Engineer: The target is 4,5-DOPA dioxygenase extradiol: MTPLVKDIIMSSTRMPALFLGHGSPMNVLEDNLYTRSWQKLGMTLPRPQAIVVVSAHWFTRGTGVTAMETPPTIHDFGGFPQALYDTHYPAPGSPALAQRLVELLAPIPVTLDKEAWGFDHGSWGVLIKMYPDADIPMVQLSIDSSKPAAWHFEMGRKLAALRDEGIMLVASGNVVHNLRTVKWHGDSSPYPWATSFNEYVKANLTWQGPVEQHPLVNYLDHEGGTLSNPTPEHYLPLLYVLGAWDGQEPITIPVEGIEMGSLSMLSVQIG

The starting binder is a nanobody, numbered sequentially along its chain: DVQLVESGGGLVQPGGSLRLSCAASESYFSLFTMAWYRQGPGEQRELVAVIYRYGNTRYADSVKGRFTISRDNAKNMVYLLMSNLRPEDTAVYYCNRYPSGPWGQGTQVTVSS

Predicted structure:
Amino acid sequence: MTPLVKDIIMSSTRMPALFLGHGSPMNVLEDNLYTRSWQKLGMTLPRPQAIVVVSAHWFTRGTGVTAMETPPTIHDFGGFPQALYDTHYPAPGSPALAQRLVELLAPIPVTLDKEAWGFDHGSWGVLIKMYPDADIPMVQLSIDSSKPAAWHFEMGRKLAALRDEGIMLVASGNVVHNLRTVKWHGDSSPYPWATSFNEYVKANLTWQGPVEQHPLVNYLDHEGGTLSNPTPEHYLPLLYVLGAWDGQEPITIPVEGIEMGSLSMLSVQIG
Amino acid sequence: DVQLVESGGGLVQPGGSLRLSCAASESYFSLFTMAWYRQGPGEQRELVAVIYRYGNTRYADSVKGRFTISRDNAKNMVYLLMSNLRPEDTAVYYCNRYPSGPWGQGTQVTVSS
């Protein structure tokens, strides 16, 4: 390989794909293990030209994508300090990227949203730590509530092409998310079923085979699956990232932990 | 087999009030962002009001201060309280999951003297 050809190959880097356990909106106001890891990711990973975010908090019937030039910051939580409601993440949108997603995902219908959605806290809550200048164009892609887990994994496969176009995929959720059982005060040790399911996820990140047989597609077969995810919206974002894996890139865990008994902060990096 | 049933429309004079209701038979209703839309004669359907899963709201500029969206997650209901109605509010009003979904029949609101 000549020096010129090697330089071209080295400069043509595929963007990483990230699943981030976003946890509580309070992380925006805090300095902790998780926020420091998100900051480190922003400082060390290749800077993307744009970001596609799949957030647990945009759960829809059908597939939508934000298509406005200046997406609003959405404060989609209640009962938190005013400082969180005062937080603004004015990253630009990308109508061009939204249109690229319509083309890439065809013939799956995609609704372009120019009006009411924007960046929910599952997206800006992590990205404010990774890219505090809010200067990277972003779109959010919704999670179709009517589709099975395997379909979301296949969506990740379709989105993989964007990684060769300078676009980072960021999925935001929590692989264990049971708010009924959270330990708000005192002992925050993980429930055994939460630990067991979290370890099941970790053990199967590099699994390869037919999608219908994927242990993480079939996550509800694990005895802790339903308790860890009574509803699917915080888990499904992981499958978008796993579907975008080429089977050879390293898969790493930048940070992990189980908070308040039943909230997994497990994060996964591909590439 | 998801069904959204709008009701509460009718004929009202300018300055009057109406309360629209939307009954949903929807799994995961409490997780969805819900919205009211309207479509006037010869117009495209437009977003009127949005209510996020935790109760925060947004409104089209044309209805701010006059309309109030609310939800009852225990009953799977969304409401639109319309006050100070104007003739330009005349439309078929639809409830749906934001930003899209199958549409119900809607409920006609006519504001006329």

Where does it sit?

Analyst: Mostly on loops. CDR1 meets the target's Phe59 and Arg61, CDR2 its Ile74 to Phe77, and CDR3 its Thr60, Asp113 and Trp117. All structures and binding outcomes here are computed, not measured.

Engineer: Would Thr33Leu, in CDR1, be preferred over the start?

Analyst: No, neither is predicted to bind better. Both side chains rest against the target's Trp117, so the extra bulk apparently adds little. Thr33 stays.

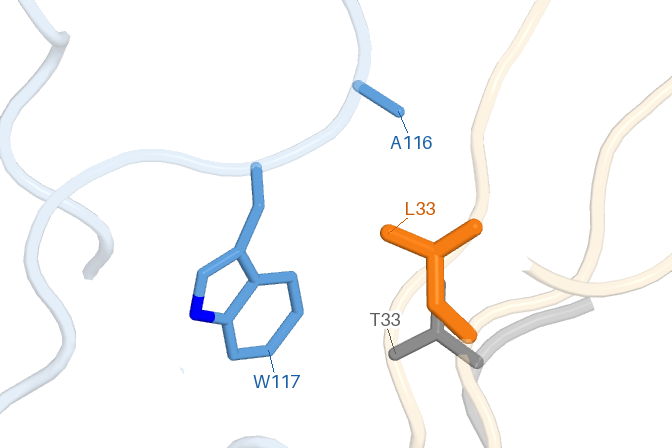
Thr33Leu beside Ala116 and Trp117, with the old side chain gray, the new one orange and target residues blue. Throughout, dashed lines are the polar contacts of just the one model drawn; the discussion ignores those that don't recur across predictions.

Engineer: Is Pro99Ile, in CDR3, better, worse or the same?

Analyst: Better, by prediction. Isoleucine keeps proline's contacts with the target's Trp58, Thr60 and Thr111 and adds Gly64 and Asp113. The branched side chain probably fills this patch more fully. This becomes the best design so far.

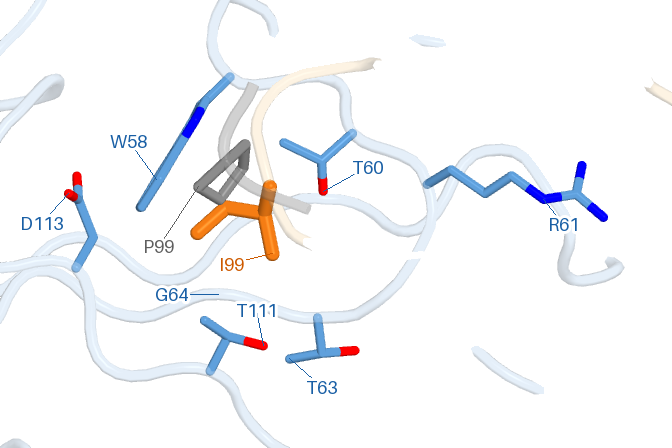
Pro99Ile with the target's Trp58, Thr60, Gly64, Thr111 and Asp113.

Engineer: Which way does binding move with Tyr28Asp and Leu31Lys in CDR1?

Analyst: Sharply downward in the model. Tyr28 lies against the target's Phe59, Thr231 and Pro232, whereas aspartate finds no lasting contact. Lys31 gains a salt bridge to the target's Glu233, but the pair is dropped, perhaps because that cannot repay the lost ring packing.

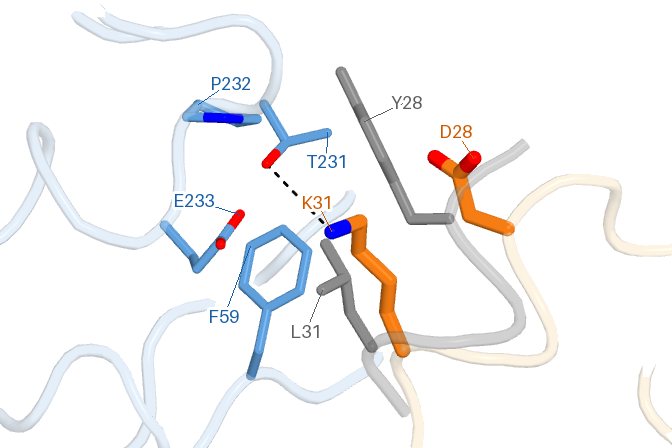
Tyr28Asp and Leu31Lys with the target's Phe59, Thr231, Pro232 and Glu233.

Engineer: Would Arg97Gln with Tyr98Leu, in CDR3, be preferred?

Analyst: Yes, predicted binding improves, and both are kept. Neutral glutamine removes a positive charge beside the target's Arg61, plausibly easing repulsion. Leu98 gives up tyrosine's hydrogen bond to the target's Asp113 but packs against Ala116 and Trp117. Either replacement could be responsible.

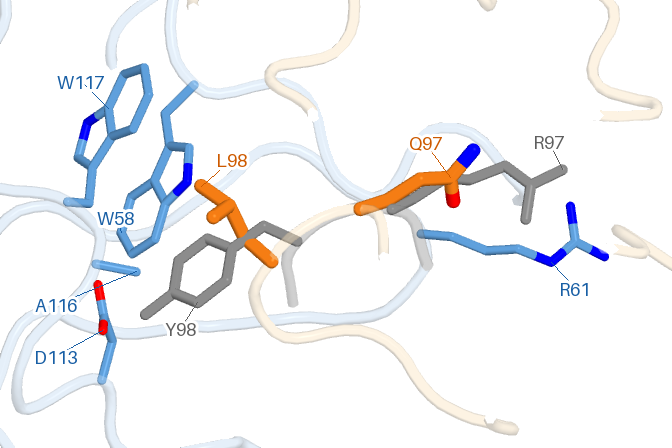
Arg97Gln and Tyr98Leu with the target's Arg61, Asp113, Ala116 and Trp117.

Engineer: How does Leu31Val in CDR1, with Arg53Pro and Asn56Gly in CDR2, compare?

Analyst: It is predicted to be better, and all three carry forward. Val31 keeps the target's Phe59 and Glu233 but loses Thr231. Pro53 and Gly56 give up hydrogen bonds to the target's Ala56, His57, His75 and Asp76. However, the binder's Tyr54 now packs against the target's His234 and hydrogen-bonds to Glu233 and, backbone to backbone, Gly78. Proline and glycine may reshape the loop to allow this.

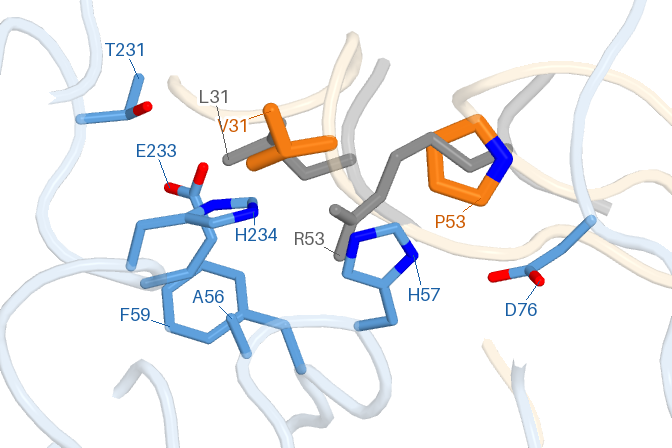
Leu31Val and Arg53Pro with the target's His57, Phe59, Asp76 and Glu233.

Engineer: What is the direction for Val31Ile, Tyr52His and Tyr54Lys?

Analyst: Downward, as computed, so none stays. Ile31 regains the target's Thr231, and His52 keeps tyrosine's partners. Lys54 meets only the target's Phe77, losing Tyr54's hydrogen bonds and its packing against His57, Leu179 and His234. That loss is the likeliest cause.

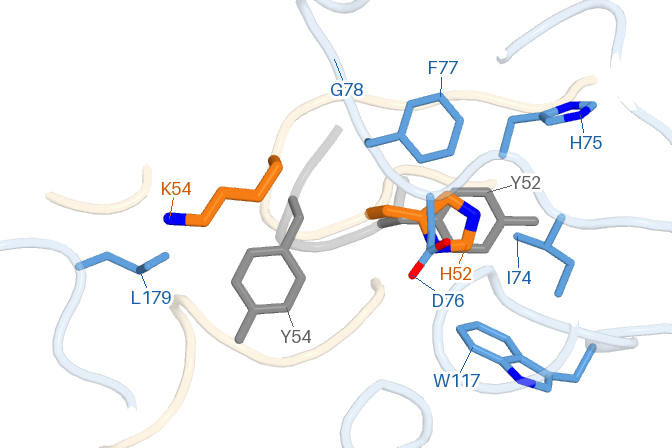
Tyr52His and Tyr54Lys with the target's Ile74, Phe77, Trp117 and Leu179.

Engineer: Would Tyr52Phe with Gly55Ala, in CDR2, beat the best design so far?

Analyst: No, the predictions favor the existing design. Phe52 still meets the target's Ile74, Asp76 and Trp117. Ala55 touches the target's Phe77 but loses glycine's backbone hydrogen bond to it, and the binder's Tyr54 loses its bond to Gly78. This turn may need glycine's flexibility.

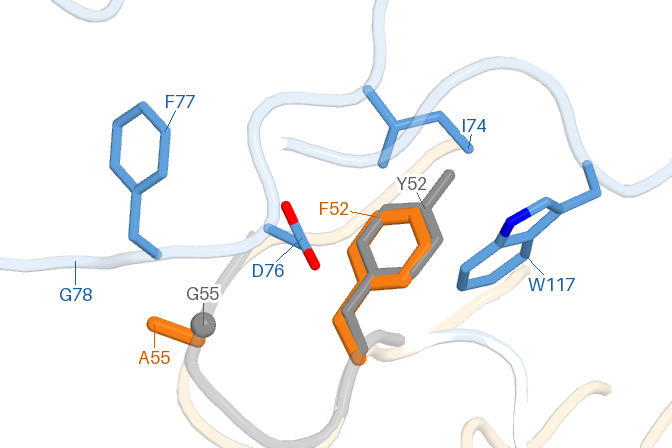
Tyr52Phe and Gly55Ala with the target's Ile74, Asp76, Phe77 and Gly78.

Engineer: Are Phe32Tyr, Arg58Tyr and Leu98Tyr together better, worse or the same?

Analyst: Much worse in the model, and all are discarded. In CDR1, Tyr32 hydrogen-bonds to the target's Ser145 but leaves Thr60 and Arg61. In CDR2, Tyr58 loses arginine's bonds to the target backbone at Glu115 and Ala116. Tyr98 gains several hydrogen bonds, including one to the target's Asp113, which apparently cannot compensate.

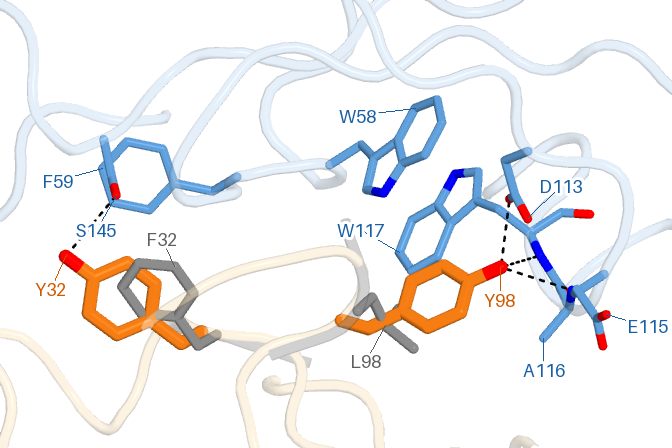
Phe32Tyr and Leu98Tyr with the target's Phe59, Asp113, Trp117 and Ser145.

Engineer: Which way do Glu26Trp, Arg58Thr and Ile99Thr take it?

Analyst: Predicted binding falls, so they are left out. In CDR1, Trp26 replaces a salt bridge to the target's Arg61 with packing alone. The smaller Thr58 and Thr99 make no stable contact with the target. Any of these losses could matter.

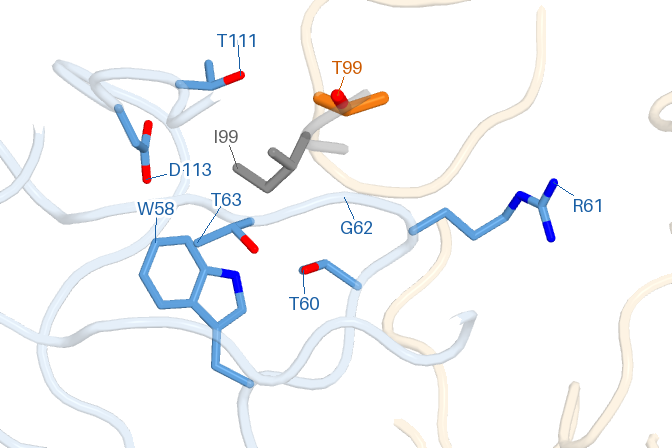
Ile99Thr with the target's Trp58, Thr60, Thr111 and Asp113.

Engineer: Would Tyr54Ser, with Gly101Arg in CDR3, be preferred?

Analyst: No, the best design so far is expected to bind better. Ser54 meets the target's Asp76 backbone and Phe77, but seems too short to reach Leu179, Glu233 and His234 as tyrosine does. Position 101 only grazes the target's Arg61 either way.

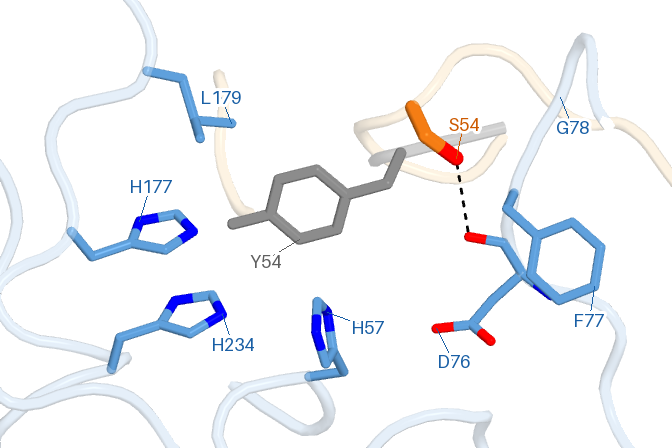
Tyr54Ser with the target's Asp76, Phe77, Leu179 and His234.

Engineer: How do Tyr52Ile and Leu98Ile compare?

Analyst: Far worse by prediction, so neither is kept. Ile98 retains leucine's partners, but Ile52 loses the target's Ile74, and the binder's Tyr54 slips from His57, Glu233 and His234. The ring at 52 may help position CDR2.

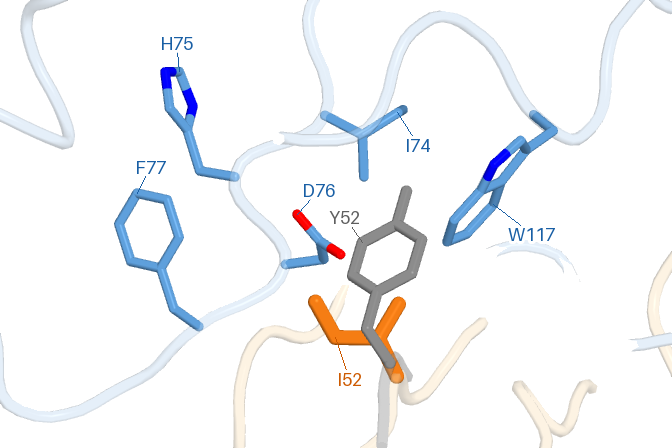
Tyr52Ile with the target's Ile74, Asp76 and Trp117.

Engineer: And the direction for Val31Leu, Gln97Arg and Leu98Tyr?

Analyst: Steeply downward in the model, so these reversions are dropped. Leu31 regains the target's Thr231, and Tyr98 bonds to the backbone of Ala116 and Trp117. But Arg97 again puts positive charge beside the target's Arg61, and the binder's Gly55 loses its bond to Phe77. Repulsion is a plausible contributor.

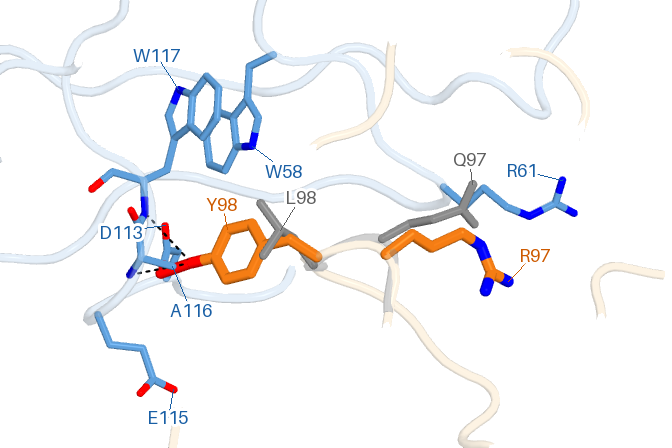
Gln97Arg and Leu98Tyr with the target's Arg61, Ala116 and Trp117.

Engineer: Would Ile99Val be preferred?

Analyst: No, the two are predicted to bind about equally, and Ile99 stays. Valine keeps the target's Trp58, Thr60 and Gly64, trading Thr111 and Asp113 for Thr63. A slightly smaller branched hydrophobe seems sufficient.

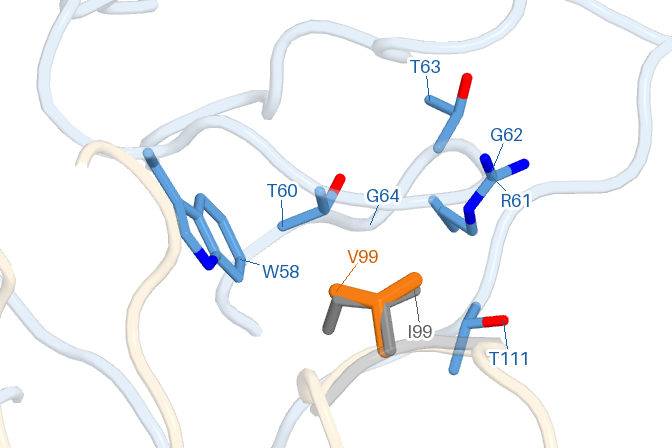
Ile99Val with the target's Trp58, Thr60, Thr63, Gly64 and Thr111.

Engineer: Is Tyr52Leu, with Ser100Leu in CDR3, better, worse or the same?

Analyst: Much worse, as computed, and both are dropped. Leu52 keeps tyrosine's partners, yet the binder's Tyr54 loses the target's Gly78, Glu233 and His234. Leu100 exchanges serine's hydrogen bonds to the target's Arg61 backbone for packing around Thr60 and Thr111, though the binder's Gly101 picks up one such bond. Displacement of CDR2 may again contribute.

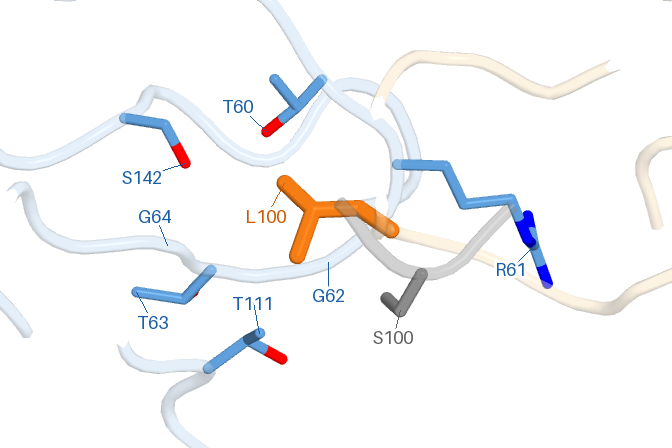
Ser100Leu with the target's Thr60, Arg61, Thr63 and Thr111.

Engineer: Which design is best overall?

Analyst: The one from round five, carrying Leu31Val, Arg53Pro, Asn56Gly, Arg97Gln, Tyr98Leu and Pro99Ile. It is predicted to bind far better than the start: DVQLVESGGGLVQPGGSLRLSCAASESYFSVFTMAWYRQGPGEQRELVAVIYPYGGTRYADSVKGRFTISRDNAKNMVYLLMSNLRPEDTAVYYCNQLISGPWGQGTQVTVSS

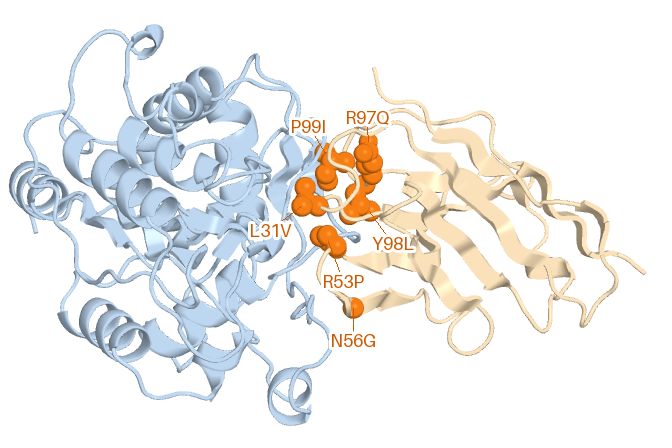
The whole final complex, with the target pale blue, the binder pale orange and side chains that differ from the start as orange spheres.

Engineer: What does this target want from a binder?

Analyst: The predictions favor aromatic rings at binder positions 28 and 32 around the target's Phe59, Tyr52 against Ile74 and Trp117, and Tyr54 reaching Glu233 and His234, followed by a flexible Gly55. In CDR3, they favor a neutral residue at 97, leucine at 98 and isoleucine or valine at 99. The binder's Glu26 and Ser100 suit the target's Arg61, and its Arg58 suits the backbone at Glu115 and Ala116.

They disfavor positive charge at 97, tyrosine at 98, non-aromatic residues at 28, 52 and 54, and trading broad packing for a polar contact. Only the preference at 99 rests on single replacements; the rest is inferred from combinations and contacts.